Biochemist: The target is a bacterial metal-sensitive transcriptional regulator.

Its sequence is: MAGHKRNILPLPHRHAHGVTPGIKRANLHRLKRIEGQVRGLQQMVQDDRYCPDILVQVAAVREALAALRASLLQNHLEHCLTHALRGGGKQAVAMQAEFMKLIRQP

The starting minibinder is: PPSRAELRRKPARLMKKLMKKIKKKAKKKKTPELQIIEQFAAMLAMFFEEFGGQNPESDRRIERMIQQLEDFVDAVDDD

Structure prediction before any mutation:
């Protein structure tokens, strides 16, 4: 397996434009809370806690992730709408296809 | 606290009204601007279907976006 991946370079990660520090800070804060909740689950499992009590916390983590997903989708939609209303709507078809794919993911 | 169905009632009504206004104007003349509005209205409707009635702040933002789209529809020249 010493072959080259010639002429195939990974594309750089795509980055959002116009993300305000406030939106970024809020998203990171949500993620930090979710991280703490997961660390709590790790401790409950380590301690052999009662399974239904662990499941309550799993449900809480799932709800926190769903809220983050909703926030990300709504922020993206608002950004795209603002762009389109300011004359940037030529890519609206591509935005719709991408949005349909994102909202259909669980 | 009000149920999800109660929270969804007003934004759902506003969304249906917007969709009817868009369709009425599109029958007269379909412009690139109106096509963009249709696409965003469809995206917003899908977001509302999944997330509407779960977060009052989010629902207020949905209503504001509906209003923005309605203002844009009203501004589109249909001659």
């Amino acid at each position: 397996m010493a072959g080259h991946k010639r002429n195939i370079l990974p594309l750089p990660h795509r980055h959002a434009h116009g993300v305000t520090p406030g939106i970024k800070r809020a998203n990171l804060h949500r993620l930090k809370r979710i991280e703490g909740q997961v660390r709590g689950l790790q401790q409950m499992v380590q301690d052999d806690r009662y399974c239904p009590d662990i499941l309550v916390q799993v449900a809480a983590v799932r709800e926190a992730l769903a809220a983050l997903r909703a926030s990300l989708l709504q922020n993206h939609l608002e950004h795209c709408l603002t762009h389109a209303l300011r004359g940037g709507g030529k890519q609206a078809v591509a935005m719709q296809a991408e949005f349909m794919k994102l909202i259909r993911q669980p | 606290p009000p149920s999800r169905a109660e929270l969804r009632r007003k934004p759902a009504r506003l969304m249906k009204k917007l969709m009817k206004k868009i369709k009425k104007k599109a029958k007269k003349k379909k412009t690139p601007e109106l096509q963009i509005i249709e696409q965003f209205a469809a995206m917003l409707a899908m977001f509302f279907e999944e997330f509407g009635g779960q977060n009052p702040e989010s629902d207020r933002r949905i209503e504001r976006m509906i209003q923005q789209l309605e203002d844009f529809v009203d501004a589109v020249d249909d001659d």

Structural biologist: All the structures and binding effects here are computed predictions, not experimental measurements.

Biochemist: Does M46E/M65H in the binder leave binding unchanged?

Structural biologist: No, predicted binding goes up, and both replacements are carried forward. On the binder's second helix, Glu46 keeps methionine's contacts with target Met100 and Ile103 and adds a salt bridge to target Arg104. On the third helix, His65 lies against target Leu77, Glu78 and Leu81, as methionine does. The new charge pair is a plausible source of the gain, but this mutant cannot separate the two replacements.

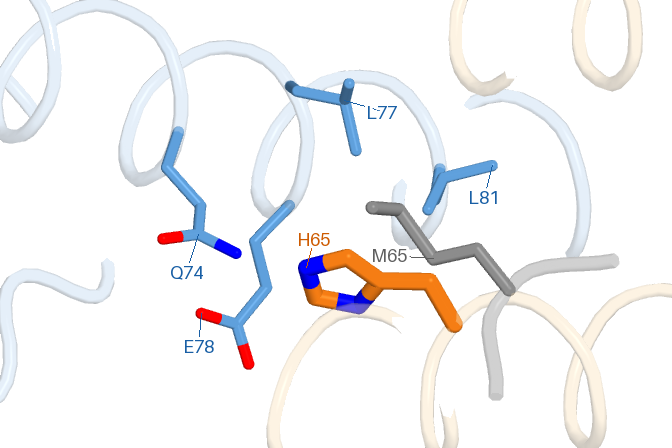
M65H is shown with target Gln74, Leu77, Glu78 and Leu81, with the old side chain in gray, the new one in orange and target residues in blue. Throughout, dashed lines are the polar contacts of just the one model drawn; the text counts only contacts that most of the models share.

Biochemist: Does F47L reduce the binder's affinity for the target?

Structural biologist: Yes, predicted affinity falls far below that of the best design so far. Binder Phe47, on the second helix, nestles among target Leu73, Gln74, Leu77, Phe99 and Ile103. With leucine, no reliable complex emerges, so there are no new contacts to read. Leucine is also hydrophobic, but probably cannot fill the space the ring occupies. Phe47 stays.

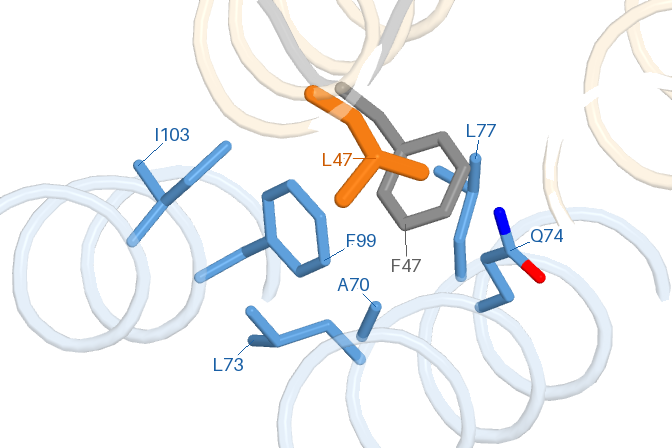
F47L is shown among target Ala70, Leu73, Gln74, Leu77, Phe99 and Ile103.

Biochemist: Is F40W likely to hurt the interaction?

Structural biologist: Yes, it is predicted to hurt badly, and it is dropped. Phe40, on the binder's second helix, touches target Cys80, Leu81, Ala84, Ala92 and Gln96. The tryptophan mutant cannot be placed on the target with confidence, perhaps because its double ring is too bulky for that spot.

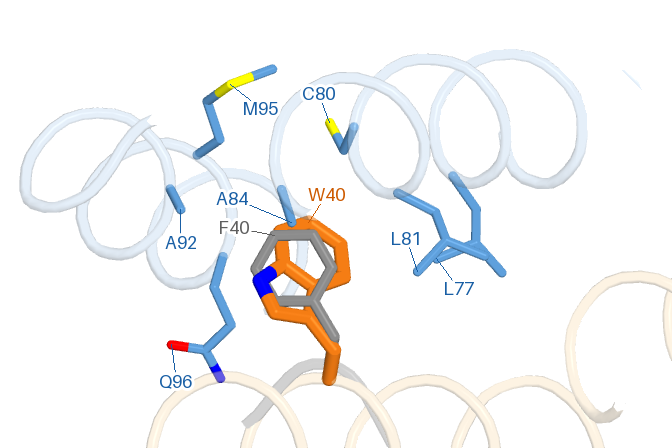
F40W is shown with nearby target residues, including Cys80, Leu81, Ala84, Ala92 and Gln96.

Biochemist: Will M43P let the binder engage the target more strongly?

Structural biologist: No, far less strongly in the prediction, so Met43 stays. It reaches from the binder's second helix to target Leu77, Cys80, Leu81, Gln96, Phe99 and Met100, while the mutant has no convincing bound arrangement. Proline lacks both that reach and the backbone amide hydrogen a helix relies on, so lost packing and a distorted helix could both contribute.

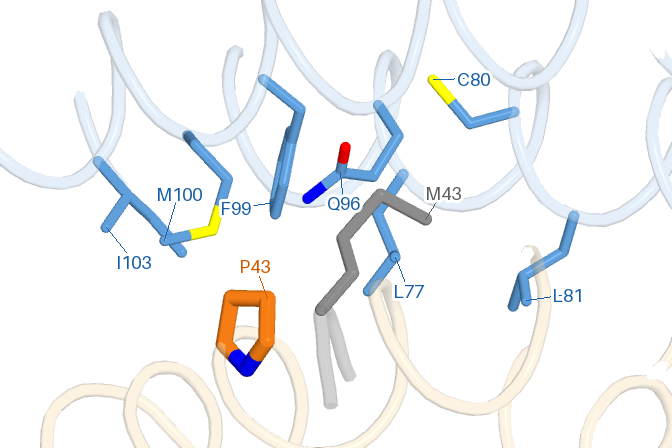
M43P is shown facing target Leu77, Cys80, Leu81, Gln96, Phe99, Met100 and Ile103.

Biochemist: What is the expected effect of I62V on binding?

Structural biologist: Essentially none is expected, and it is not kept. Ile62, on the binder's third helix, only grazes target Gln74, and valine does the same. Binder Met43 loses its contact with target Cys80, but trimming one carbon from so marginal a position seems to matter little.

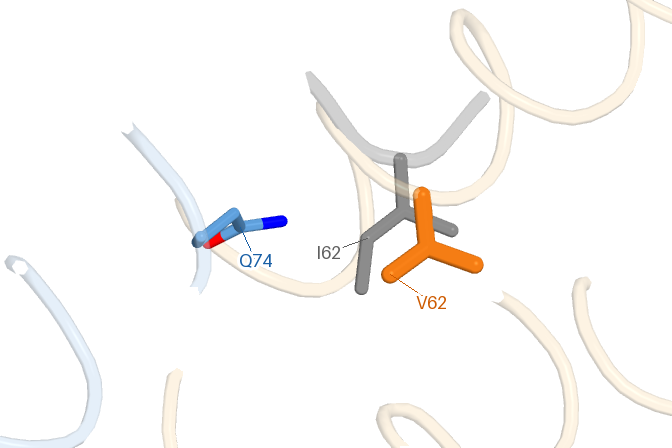
I62V is shown beside target Gln74.

Biochemist: Does F51K/R61K leave binding unchanged?

Structural biologist: No, predicted binding drops sharply, and the pair is discarded. In the best design so far, Phe51 on the second helix rests on target Ala70, Leu73 and Ile103, while Arg61 on the third touches target Gln74 and forms a salt bridge with target Glu78. The mutant gives no trustworthy complex, and by itself cannot tell us which replacement is responsible.

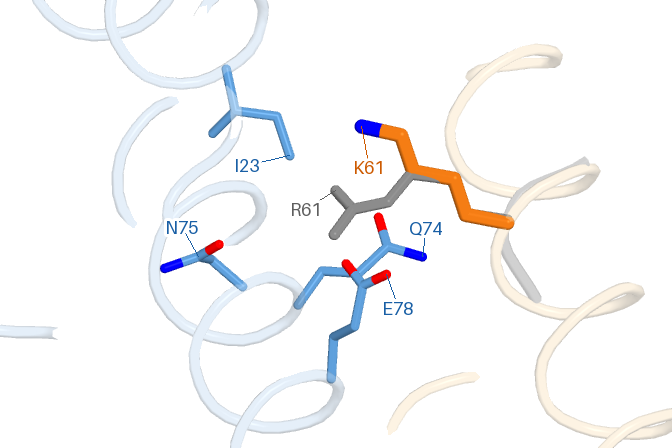
R61K is shown with target Ile23, Gln74, Asn75 and Glu78, with the double mutant overlaid on the earlier design's pose.

Biochemist: Does R61K alone reduce affinity?

Structural biologist: Yes, it reduces predicted affinity, though less than the pair does. Binder Lys61 still touches target Gln74, but the salt bridge to target Glu78 is gone. Positive charge alone appears insufficient: arginine's longer reach and broad guanidinium group probably suit the geometry better. Arg61 stays.

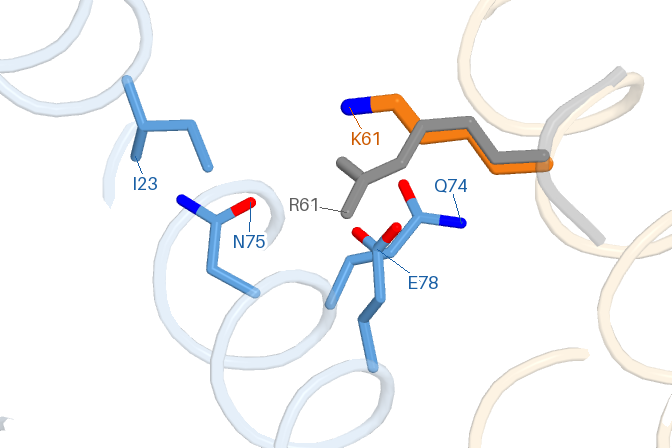
R61K is shown near target Ile23, Gln74, Asn75 and Glu78.

Biochemist: And is F51K alone likely to hurt the interaction?

Structural biologist: Yes, the predicted damage is severe, enough to account for the double mutant's result. Where binder Phe51 covers target Ala70, Leu73 and Ile103, lysine leaves the binder's placement uncertain. A charged, flexible chain is presumably a poor match for that nonpolar patch, and Phe51 is retained.

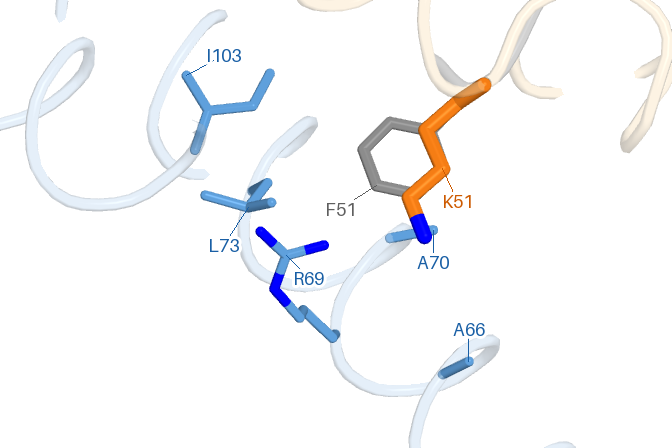
F51K is shown with target Ala66, Arg69, Ala70, Leu73 and Ile103, with the mutant overlaid on the earlier design's pose.

Biochemist: Will L44F make the binder engage more strongly?

Structural biologist: No, it is predicted to bind about as strongly, so Leu44 stays. This leucine on the binder's second helix touches target Leu77, and phenylalanine extends to target Glu78 and Leu81 too. Nearby contacts shift, with binder Ile36 gaining target Gly89 and Ala92 while binder Gln39 loses a backbone hydrogen bond with target Gln96. The gains and losses may cancel.

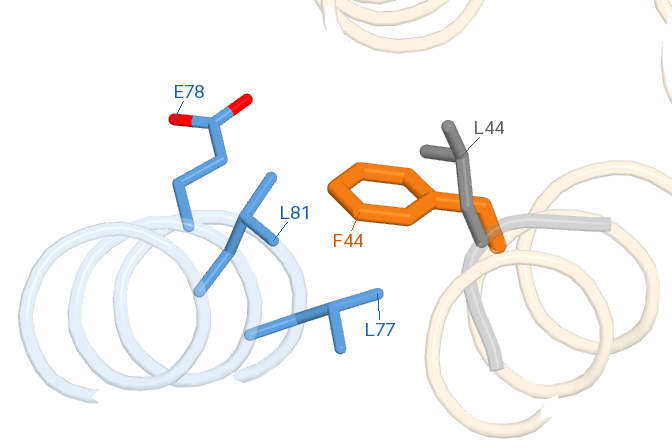
L44F is shown against target Leu77, Glu78 and Leu81.

Biochemist: What effect should F72I have?

Structural biologist: It is expected to diminish binding, and is set aside. Phe72, on the binder's third helix, leans on target Leu85, and so does isoleucine. The losses lie elsewhere: binder Gln39 and Phe40 give up contacts with target Gln96, and binder Met43 with target Leu81. Isoleucine, which branches close to the backbone, may change how the helices sit.

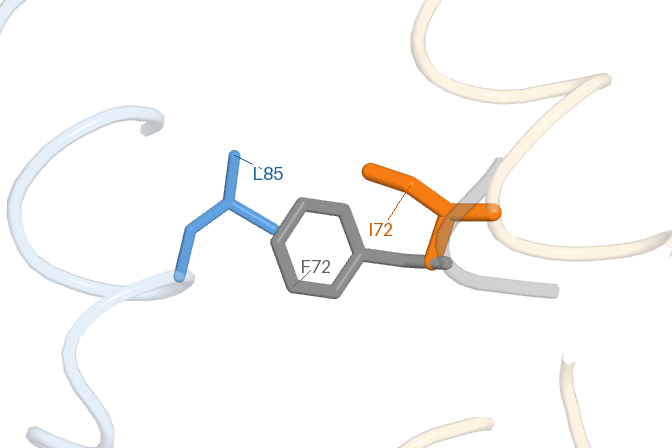
F72I is shown next to target Leu85.

Biochemist: Does E46D leave binding unchanged?

Structural biologist: No, computed binding goes down a long way, so Glu46 stays. Binder Asp46 keeps the salt bridge to target Arg104 and the contact with target Met100, but no longer reaches target Ile103. The backbone hydrogen bond between binder Gln39 and target Gln96 also disappears. Since the charge is the same, glutamate's extra methylene seems to matter.

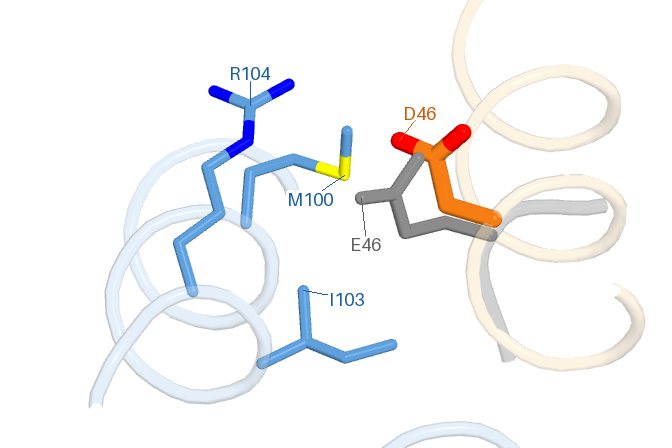
E46D is shown with target Met100, Ile103 and Arg104.

Biochemist: Does F72A reduce the binder's affinity?

Structural biologist: No, it raises predicted affinity, and this mutant becomes the best design so far. Binder Ala72 hardly reaches target Leu85, where phenylalanine rests, and binder Met43 loses target Cys80 and Leu81, so the contacts do not explain the gain. Alanine favors a helix more than phenylalanine or isoleucine does, which could fit both results here, but that is an inference.

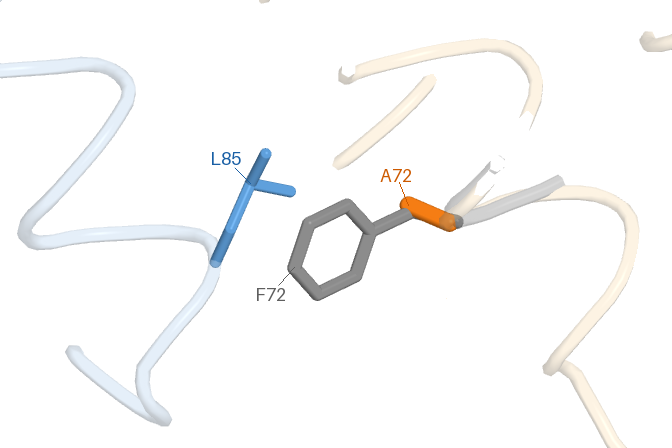
F72A is shown beside target Leu85.

Biochemist: Is F40D likely to hurt the interaction?

Structural biologist: No, it is predicted to help, and it is carried forward. Binder Asp40 gives up the ring's contacts with target Cys80, Ala84 and Ala92, keeps target Leu81, and forms a hydrogen bond with target Gln96. Binder Ile36 now touches target Ala84 and takes over from binder Gln39 in making a backbone hydrogen bond with target Gln96. Together with the tryptophan result, this suggests that a small polar partner for that glutamine suits the site better than aromatic bulk.

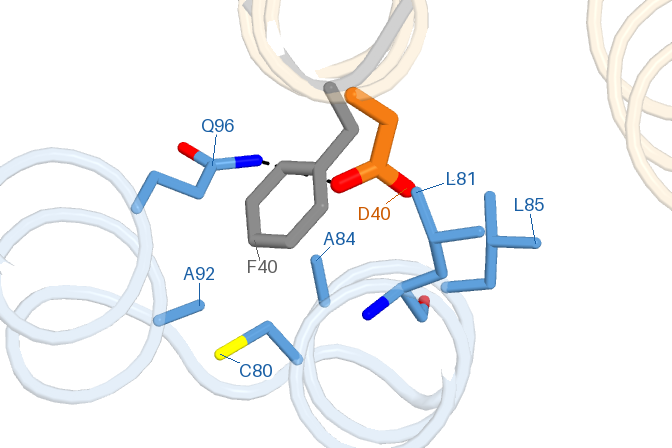
F40D is shown among target Cys80, Leu81, Ala84, Leu85, Ala92 and Gln96.

Biochemist: Will H65M let this binder engage more strongly?

Structural biologist: No, modelled binding is about the same, and His65 stays. In the best design so far, it touches target Glu78 and Leu81 and hydrogen-bonds to that glutamate. Restoring methionine trades the hydrogen bond for contact with target Leu77, apparently an even exchange. This hints that M46E supplies the first mutant's gain, although the surrounding design is now different.

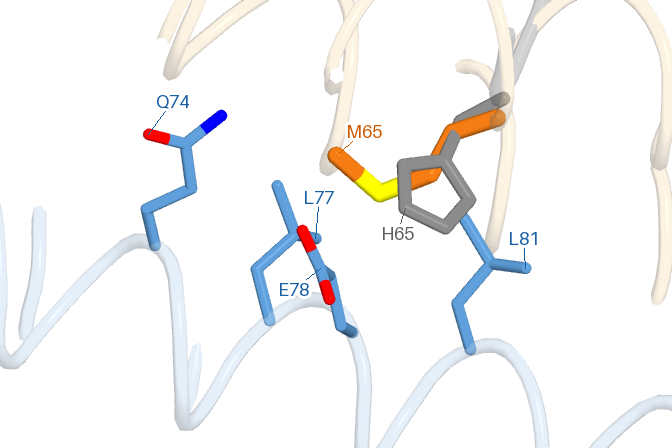
H65M is shown with target Gln74, Leu77, Glu78 and Leu81.

Biochemist: What is the expected effect of R61M?

Structural biologist: It is expected to diminish binding greatly, so Arg61 remains. Here the binder's arginine touches target Gln74, hydrogen-bonds to target Asn75 and pairs with target Glu78. Methionine lies against target Gln74, Leu77 and Glu78 but makes neither polar link, and binder Ser58 and His65 lose hydrogen bonds too. Binder Arg64 picks up a salt bridge to target Glu78 without rescuing the result. As with lysine, the likely lesson is that arginine's particular polar contacts are hard to replace.

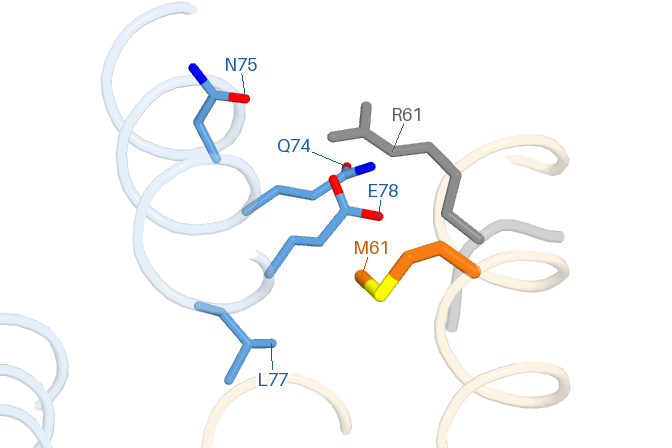
R61M is shown facing target Gln74, Asn75, Leu77 and Glu78.

Biochemist: With Asp40 and Ala72 now in the binder, does L44F leave binding unchanged?

Structural biologist: No, this time predicted binding goes down, and Leu44 is kept. The leucine now only brushes target Leu77, and phenylalanine makes fuller contact. However, binder Asp40 swaps its hydrogen bond with target Gln96 for one to the backbone of target Leu81, and binder Glu46 loses target Ile103. The ring may be nudging its neighbors away from useful partners, so a replacement tolerated in one design can be costly in another.

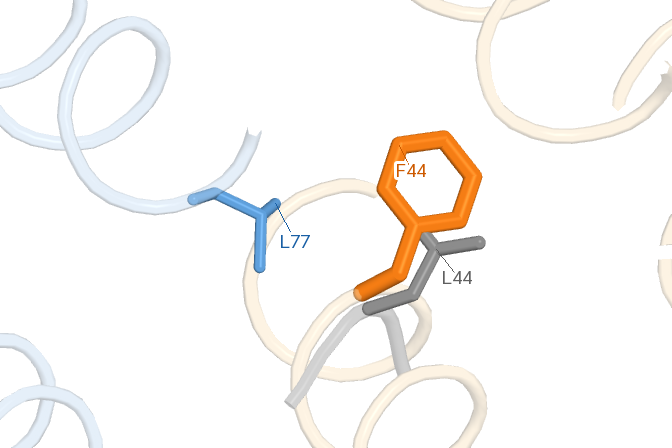
L44F is shown next to target Leu77.

Biochemist: Does Q39I/D40F reduce affinity?

Structural biologist: Yes, predicted affinity falls steeply, and neither replacement is kept. Gln39, on the binder's second helix, touches target Gln96, and isoleucine adds target Ala92 and Val93. Binder Phe40 spreads over target Cys80, Leu81, Ala84, Ala92 and Met95, but the hydrogen bonds from binder Asp40 and Ile36 to target Gln96 vanish. More nonpolar contact apparently fails to make up for them, though the share due to each replacement is unresolved.

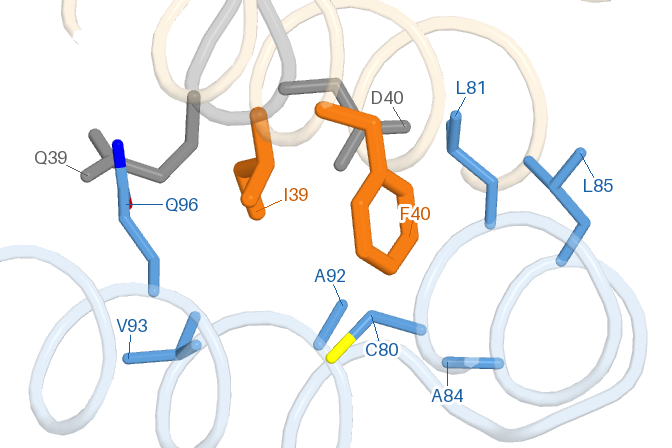
Q39I/D40F is shown with target Cys80, Leu81, Ala84, Leu85, Ala92, Val93 and Gln96.

Biochemist: Is E46I/L69I likely to hurt the interaction?

Structural biologist: No, the predicted interaction stays about the same, and the pair is not adopted. Binder Ile46 loses the salt bridge to target Arg104 but holds on to target Met100 and Ile103. On the binder's third helix, Leu69 touches target Leu85, whereas isoleucine touches target Leu81. Set beside E46D, this suggests that reaching target Ile103 may matter more than the charge pair. Yet the original methionine reaches it too, and one replacement could be masking the other.

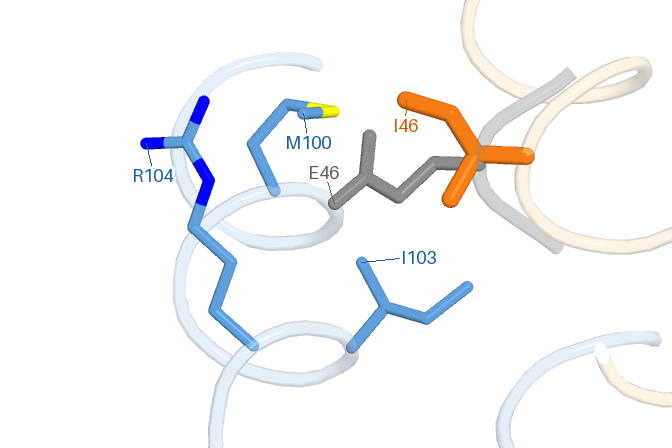
E46I is shown beside target Met100, Ile103 and Arg104.

Biochemist: Which design comes out best overall?

Structural biologist: The one carrying F40D/M46E/M65H/F72A. It is predicted to bind far better than the starting design, and its interface is modelled with confidence.

Its sequence is: PPSRAELRRKPARLMKKLMKKIKKKAKKKKTPELQIIEQDAAMLAEFFEEFGGQNPESDRRIERHIQQLEDAVDAVDDD

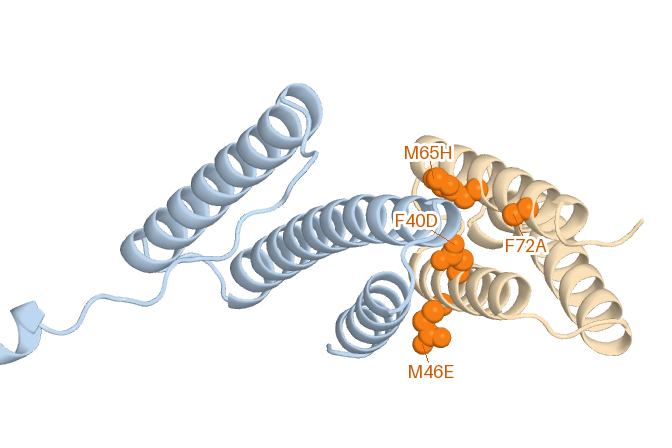
The whole final complex is shown with the target in pale blue, the binder in pale orange and the side chains that differ from the start as orange spheres.

Biochemist: So what does this target want from a binder?

Structural biologist: The predictions favor a nonpolar core on the binder's second helix, with a long methionine at 43 and aromatic rings at 47 and 51 covering the target surface around Ala70, Leu73, Leu77, Phe99 and Ile103. Around it they favor well-placed polar groups: binder Asp40 for target Gln96, and binder Arg61 for target Asn75 and Glu78. Binder position 46 appears to need enough reach for target Met100 and Ile103, which glutamate supplies while also pairing with target Arg104. On the binder's third helix, alanine is preferred at 72, while 65 accepts histidine or methionine and 62 isoleucine or valine.

In the binder, the predictions argue against tryptophan at 40, proline at 43, aspartate at 46, leucine at 47, lysine at 51, lysine or methionine at 61, and isoleucine at 72. Phenylalanine at 44 is neutral at best. Overall, they favor keeping the core and its polar partners intact over simply adding nonpolar contact.